Minibinder substitutions against a RelE-family toxin

A binder at this site has to cover hydrophobic side chains while accommodating the charged residues and exposed backbone groups scattered among them. The surface, made of helices, strands and loops, belongs to the RelE-family toxin of a Lachnospiraceae toxin-antitoxin system, and the binder is an 89-residue helical minibinder. All structures and binding effects here are model predictions, so experiments might show something different.

Target sequence: MEYSNFSYYLTDCAQNDLANIVEYIDRELCNRDAAISFIQHFEKEMENLCKFPNIGSRLNNIYLKRNDICKVTVKNYIVYYFVEKRKNMIVVVRIGHSLQNQDNLLK

Starting binder: NPRIKELRERIARYYAEIAELIASGQRSRKGKKGVKDALEDAENDSPEEAQAYHRERKRILKRVKELLSLILKDDKEVKRLEREEAGLN

Predicted starting complex, target first:
Amino acid sequence: MEYSNFSYYLTDCAQNDLANIVEYIDRELCNRDAAISFIQHFEKEMENLCKFPNIGSRLNNIYLKRNDICKVTVKNYIVYYFVEKRKNMIVVVRIGHSLQNQDNLLK
Amino acid sequence: NPRIKELRERIARYYAEIAELIASGQRSRKGKKGVKDALEDAENDSPEEAQAYHRERKRILKRVKELLSLILKDDKEVKRLEREEAGLN
Repeated sequence: MEYSNFSYYLTDCAQNDLANIVEYIDRELCNRDAAISFIQHFEKEMENLCKFPNIGSRLNNIYLKRNDICKVTVKNYIVYYFVEKRKNMIVVVRIGHSLQNQDNLLK
Repeated sequence: NPRIKELRERIARYYAEIAELIASGQRSRKGKKGVKDALEDAENDSPEEAQAYHRERKRILKRVKELLSLILKDDKEVKRLEREEAGLN
């Protein structure tokens, strides 16, 4: 099976989200092994997404002036992204817990 | 216990490095950007700029993972030494 040659890019928002999640698991839940595991799963899922950029689910979010935001799940978290095909980039815009309100995350 | 103090100081240095690495990966330190600003940045980046950010963020995540593993090792040793001082092995 052929796969795409995409790279992924974390926006500043997504980088902050990722850092906050890792710090939360490591320090607030006191579970450093789970924090390391989350990073590993995040990296693996992002690599998979770069190979198969169409595997995520589309969102219908009327508060954004676009209809191309997608999501994939990593452990208990959802990665929100869009595919910039002209640049072969997966652009990650937010990362949030699956129980969080999606409209608040995507403002 | 001087060994426990040494390990705790080393753990603190590892966390300081994690904080510096995360800060170095951000494009702006003033105010946190929202989704609209993030989308604008992504639209304005050249393919070369985007690839450079991708490589740098991969490097940062790899190092953070290494530092967390080092912290885990030192934290386990601190707990072991604390049990020895309390007479609980």

Each mutant is built from and compared with the baseline, meaning the best design so far. Substituted residues always belong to the binder, and the residues they contact belong to the target.

H54R replaces a helix 3 histidine that rests against target Ser7 and Tyr8 and hydrogen-bonds to the Tyr8 backbone. The mutant is predicted to be a poorer binder than the baseline. It has no reliable bound structure, but a long, charged arginine may be unable to meet the strand backbone as the compact ring does.

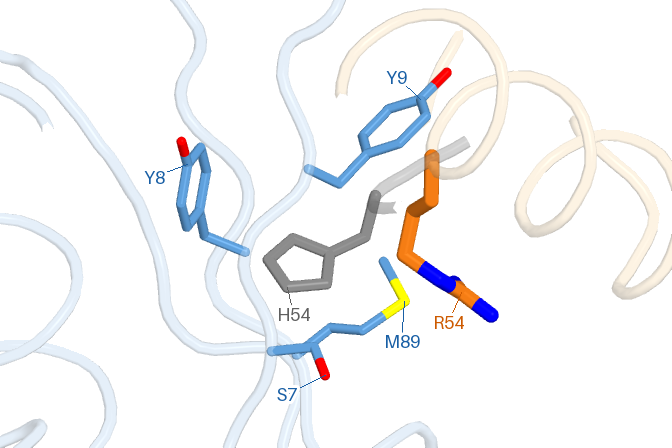
H54R beside target Ser7, Tyr8, Tyr9 and Met89, with the old side chain gray, the new one orange and target residues blue. Throughout, dashed lines are the polar contacts of just the one model drawn; the discussion ignores those that don't recur across predictions.

K32R changes a loop lysine that has no lasting contact with the target. The substitution is predicted to leave binding about the same and is not kept. The arginine lies near the like-charged target Arg94, and probably matters little because it preserves the charge and finds no partner.

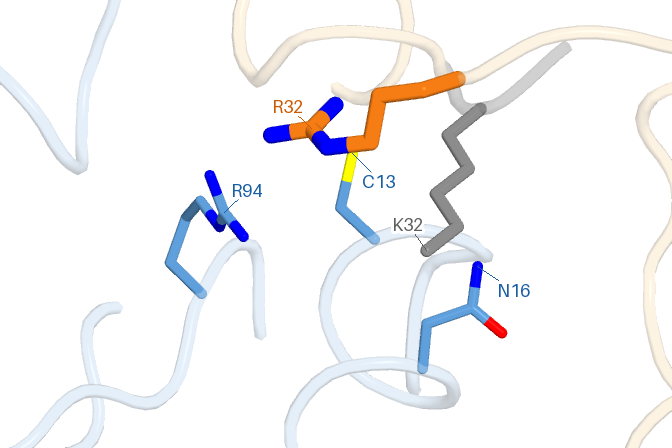
K32R with target Cys13, Asn16 and Arg94.

Y53W, H54M and L68H all fall in helix 3, where Tyr53 lies against target Tyr9, His54 bonds to the Tyr8 backbone and Leu68 touches Ile36. In the prediction, this mutant is by far the weaker binder. It cannot be placed on the target with confidence. Methionine cannot reproduce the histidine's hydrogen bond, though any of the three changes could be responsible.

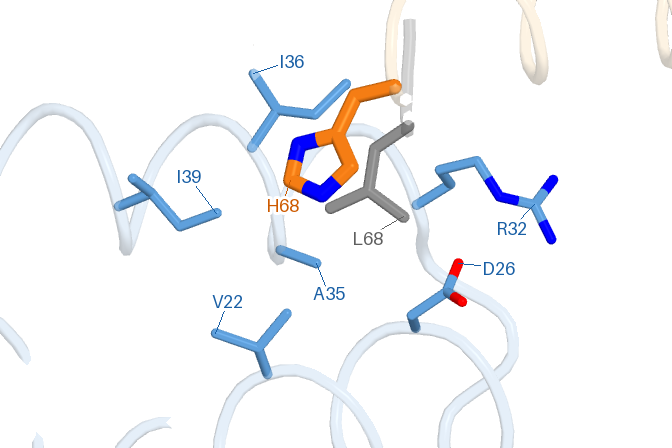
L68H among target Val22, Asp26, Arg32, Ile36 and Ile39.

K58E reverses the charge of a helix 3 lysine that only grazes target Tyr8. Predicted binding goes down. No dependable complex emerges, and the lysine's faint contact does not explain the loss.

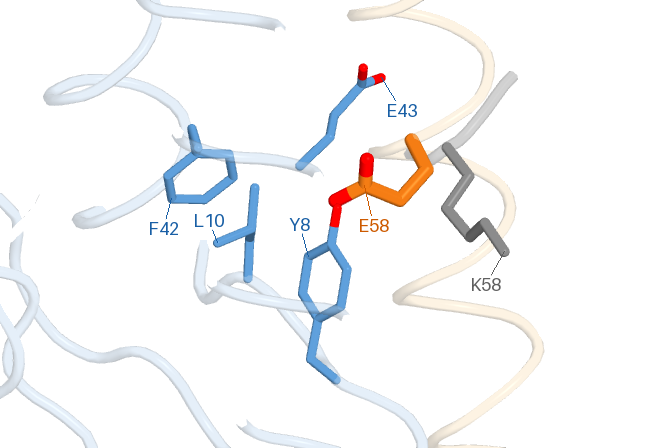
K58E with target Tyr8, Leu10, Phe42 and Glu43.

Y53F, H54T and S69D alter the two binder rings lying along target Ser7 to Tyr9, plus a helix 3 serine that brushes Ile36. The mutant is expected to bind less well than the baseline, which remains the starting design. Its placement is uncertain. Like the other mutants lacking His54, it suggests that this ring matters, although the companion changes may contribute.

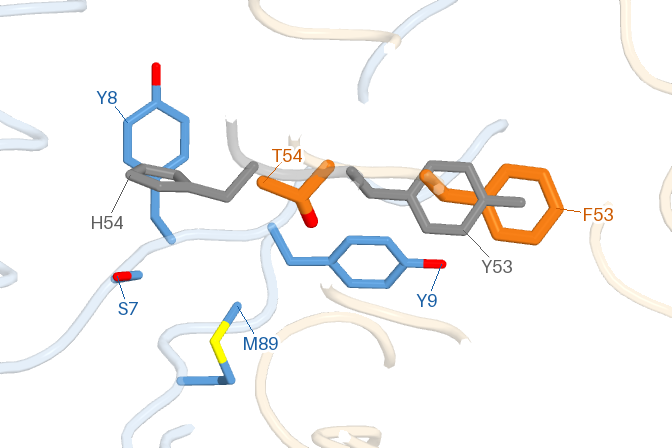
H54T and Y53F beside target Ser7, Tyr8, Tyr9 and Met89.

A38D puts a carboxylate in helix 2, where alanine touches target Thr11. It is predicted to strengthen binding and becomes the baseline. Asp38 hydrogen-bonds to Thr11 and to the backbone of Asp12 and Cys13. Backbone NH groups are good partners for a carboxylate, and these bonds seem to outweigh the nearby negative charge of target Asp12.

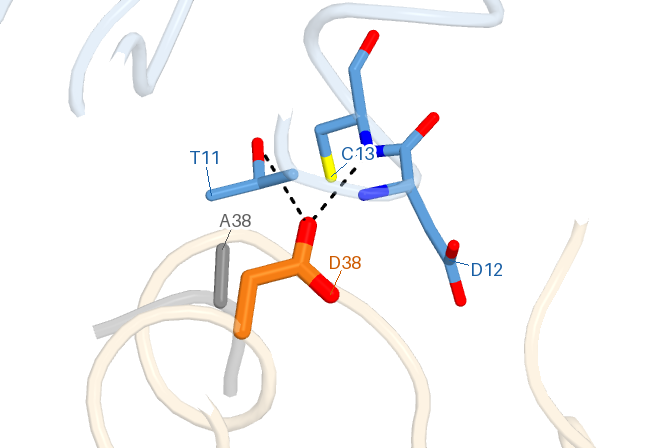
A38D with target Thr11, Asp12 and Cys13.

L39I, S69R and L72D span two helices. Binder Leu39 sits against target Leu64, Arg66, Phe82 and Val93, Ser69 hardly reaches Ile36, and Leu72 touches Arg32 and Asp33. The mutant is modelled as a far stronger binder, and all three substitutions carry forward. Ile39 keeps the same neighbors, Arg69 leans on Ile36, and Asp72 forms a salt bridge with Arg32 despite lying near Asp33. Closer fit and charge pairing are both plausible causes, but their shares cannot be separated.

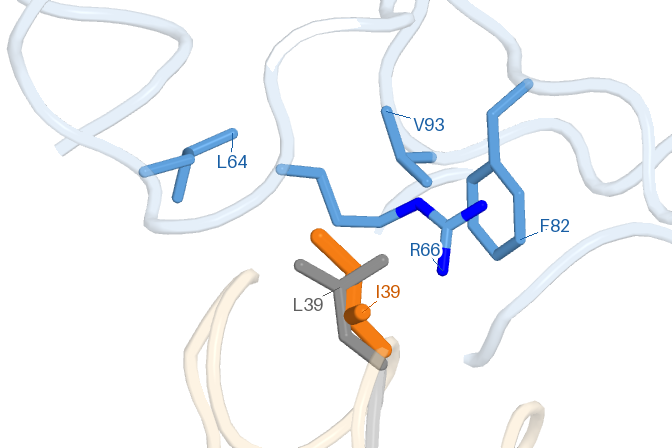
L39I among target Leu64, Arg66, Phe82 and Val93.

Q26E, D45E and D72Q change three polar contacts. In the binder's loops, Gln26 hydrogen-bonds to target Asn16 and Asp45 to Tyr9 and Lys87, while Asp72 in helix 3 pairs with Arg32. Computed binding falls. Glu26 has no steady partner, Glu45 retains only its backbone bond to Lys87, and Gln72 trades the salt bridge for a hydrogen bond to Asp33. These losses may add up.

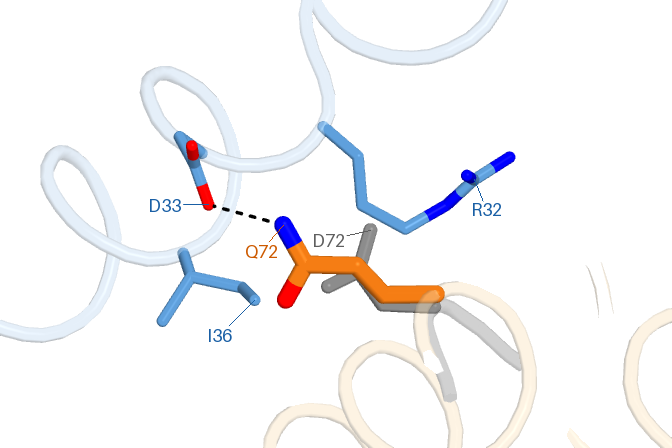
D72Q with target Arg32, Asp33 and Ile36.

A42I, A50M and I71A enlarge two binder alanines, one against target Tyr9 and Val91 and the other against Met89, and trim an isoleucine resting on Arg32. The prediction is a poorer binder than the baseline. Ile42 keeps its partners and Met50 adds Tyr9 and Lys87, but Ala71 scarcely reaches Arg32. Hydrogen bonds from binder Asp38, Glu43 and Asp45 are lost, perhaps because the added bulk shifts the fit.

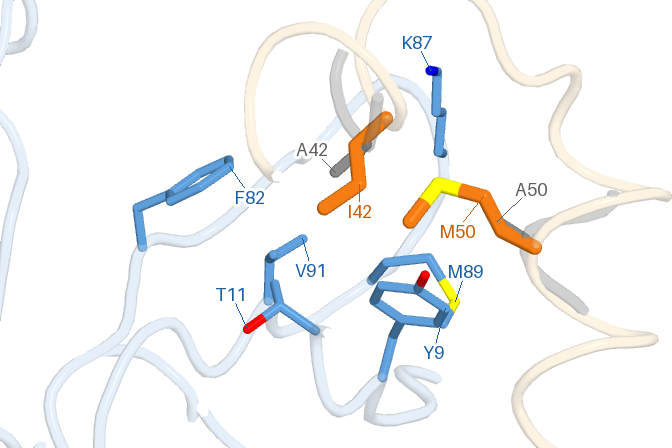
A42I and A50M near target Tyr9, Lys87, Met89 and Val91.

Y15K replaces a helix 1 tyrosine that hydrogen-bonds to target Asp26 and Arg32 and lies against Arg27. It is predicted to weaken binding greatly. Lys15 loses these contacts and brings a positive charge close to Arg32, whose salt bridge with binder Asp72 also disappears. Repulsion and the missing ring probably both count.

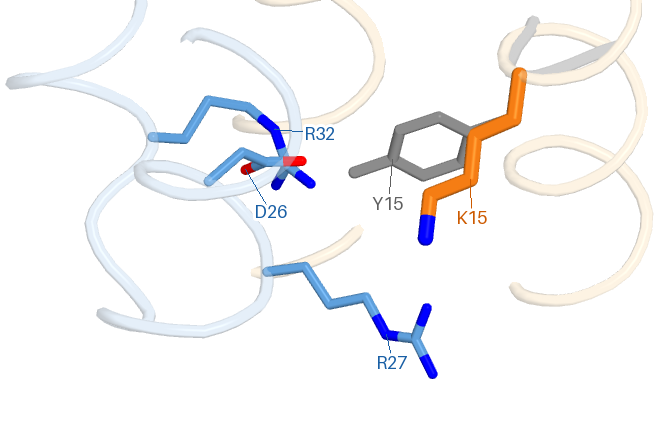
Y15K with target Asp26, Arg27 and Arg32.

D38L and D45G remove two carboxylates, one bonded to the target's Thr11 to Cys13 segment and the other to Tyr9. In the model, this mutant is much the weaker binder. Leu38 still touches Thr11 and Cys13 but cannot hydrogen-bond through its side chain, and Gly45 keeps only a backbone bond to Lys87. Given the result for A38D alone, losing Asp38 is the likelier cause.

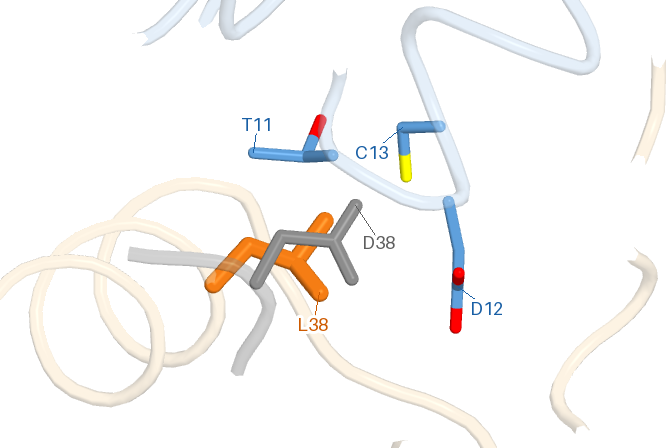
D38L with target Thr11, Asp12 and Cys13.

I22W and D72G enlarge a helix 1 residue that touches target Ala19 and remove the aspartate paired with Arg32. Predicted binding rises, and both substitutions enter the baseline. Trp22 spreads over Leu18, Ala19 and Val22 and makes a backbone hydrogen bond with Gln15, while Gly72 makes little contact. The wider hydrophobic coverage plausibly explains the gain, though it is not tested alone. The salt bridge from position 72 appears dispensable here.

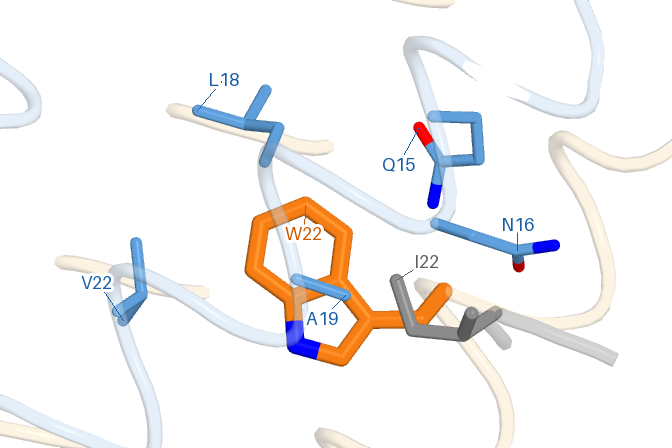
I22W beside target Gln15, Leu18, Ala19 and Val22.

G34W and K58R change a loop glycine that skims target Cys13 and a helix 3 lysine that now skims Glu47. The mutant is expected to bind on par with the baseline and is set aside. Trp34 meets Lys107 and Arg58 forms a salt bridge with Glu47, but binder Lys33 loses its own with target Asp12, so gains and losses may cancel.

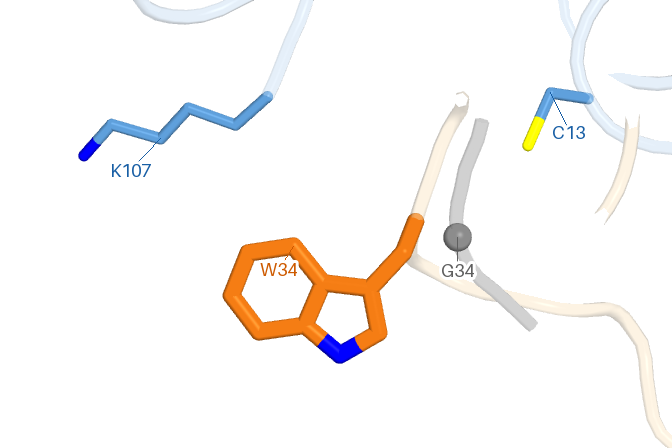
G34W with target Cys13 and Lys107.

Y15F, D45K and K65E affect the tyrosine bonded to target Asp26 and Arg32, a loop aspartate with a backbone bond to Lys87, and a helix 3 lysine that touches Ile36 and Ile39 and pairs with Glu43. Together they are predicted to leave binding roughly unchanged, so the baseline stays. Phe15 makes only faint contact, Lys45 adds contact with Tyr9, and Glu65 hydrogen-bonds to Gln40. Either the lost polar contacts are modest or the new ones compensate.

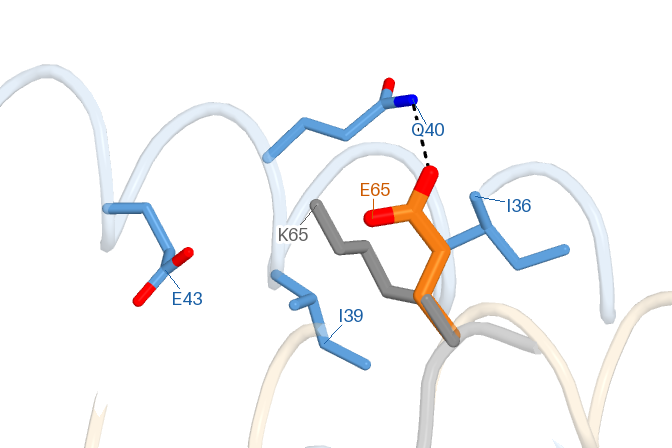
K65E with target Ile36, Ile39, Gln40 and Glu43.

N44Y, L68F and D75N replace a helix 2 asparagine that grazes target Lys87, the leucine against Arg32 and Ile36, and a helix 3 aspartate salt-bridged to Arg32. This mutant is computed to be a far weaker binder. Tyr44 stays peripheral, Phe68 additionally reaches Val22, Asp26 and Ile39, and Asn75 loses the salt bridge. The missing charge pair or crowding by the ring could be responsible, so touching more residues need not mean fitting better.

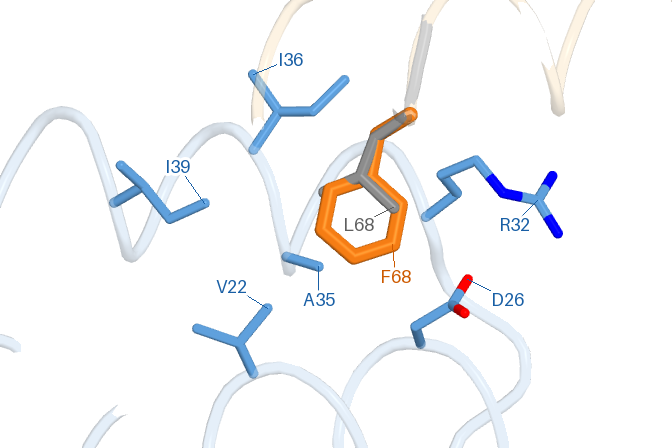
L68F among target Val22, Asp26, Arg32, Ile36 and Ile39.

Q26S, N44Y and I71D change the loop glutamine that contacts target Asp12, Gln15 and Asn16, the asparagine near Lys87, and the isoleucine on Arg32. Modelled binding drops sharply. Ser26 loses steady contact and Tyr44 adds little, while Asp71 gains a salt bridge with Arg32. Binder Ser28, Lys33 and Asp38 each lose a polar contact with target Asp12, so loosening there may outweigh the new pairing.

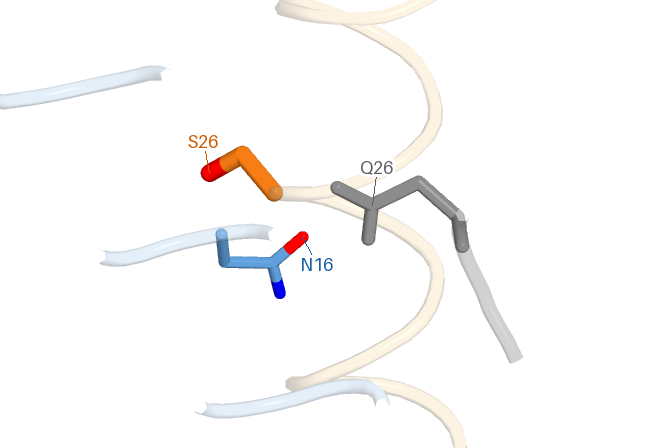
Q26S with target Asn16.

R57T shortens a helix 3 arginine that lies against target Tyr8 and Leu10 and hydrogen-bonds to Gln15. The mutant is predicted to be a better binder and becomes the baseline. Thr57 touches Tyr9 and Leu10 and hydrogen-bonds to the Leu10 backbone. A short hydroxyl side chain probably meets this strand at less cost than a long, flexible arginine that has to be held still.

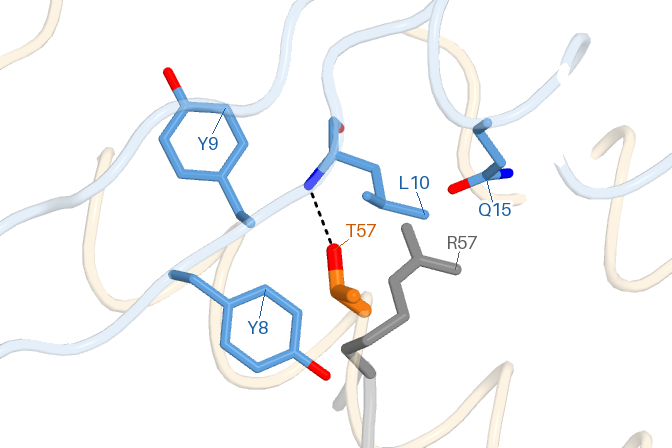
R57T beside target Tyr8, Tyr9, Leu10 and Gln15.

K36F, K65I and L68I replace a helix 2 lysine on target Leu64, the lysine that touches Ile39 and pairs with Glu43, and the leucine on Arg32 and Ile36. They are predicted to make little difference to binding and are not kept. Each new side chain rests on the same neighbors, although the Glu43 salt bridge is gone. Greater hydrophobicity may just offset that loss.

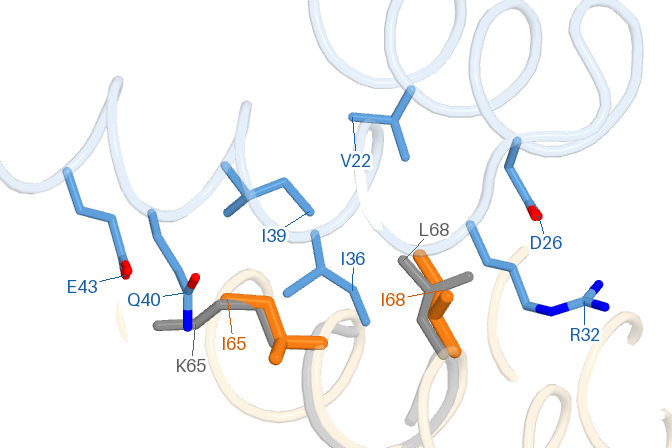
L68I and K65I with target Arg32, Ile36, Ile39 and Glu43.

The best design overall is the baseline reached with R57T, which differs from the start by I22W, A38D, L39I, R57T, S69R and L72G. It is predicted to bind far better than the starting design, and its interface is modelled with confidence.

Final binder: NPRIKELRERIARYYAEIAELWASGQRSRKGKKGVKDDIEDAENDSPEEAQAYHRETKRILKRVKELLRLIGKDDKEVKRLEREEAGLN

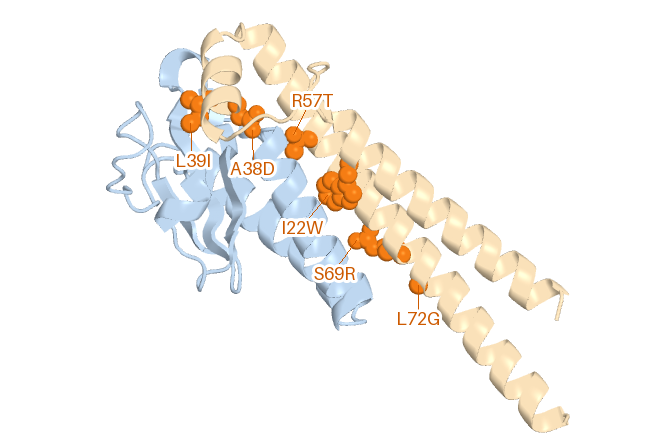
The final complex, with the target pale blue, the binder pale orange and side chains that differ from the start shown as orange spheres.

Against this target, the predictions favor compact polar side chains wherever backbone groups are available. The clearest cases, each supported by a single substitution, are binder Asp38 at target Thr11 to Cys13, His54 at Tyr8 and Thr57 at Leu10. They also favor hydrophobic cover, with a large aromatic at binder position 22 over target Leu18, Ala19 and Val22, a branched aliphatic at 39 against Leu64, Phe82 and Val93, and leucine or isoleucine at 68 against Ile36, which binder Arg69 also touches. These preferences are less certain because they come from combined substitutions.

Around target Arg32, the favored arrangement is an aromatic ring at binder position 15, isoleucine at 71 and aspartate at 75. The predictions argue against lysine at 15, arginine at 54 and glutamate at 58. More tentatively, they argue against replacing binder Gln26, putting a hydrophobic side chain at 38 or a ring at 68, and enlarging 42 and 50 together. Binder positions 32, 34, 36 and 65 appear to tolerate the changes tried, with no predicted gain.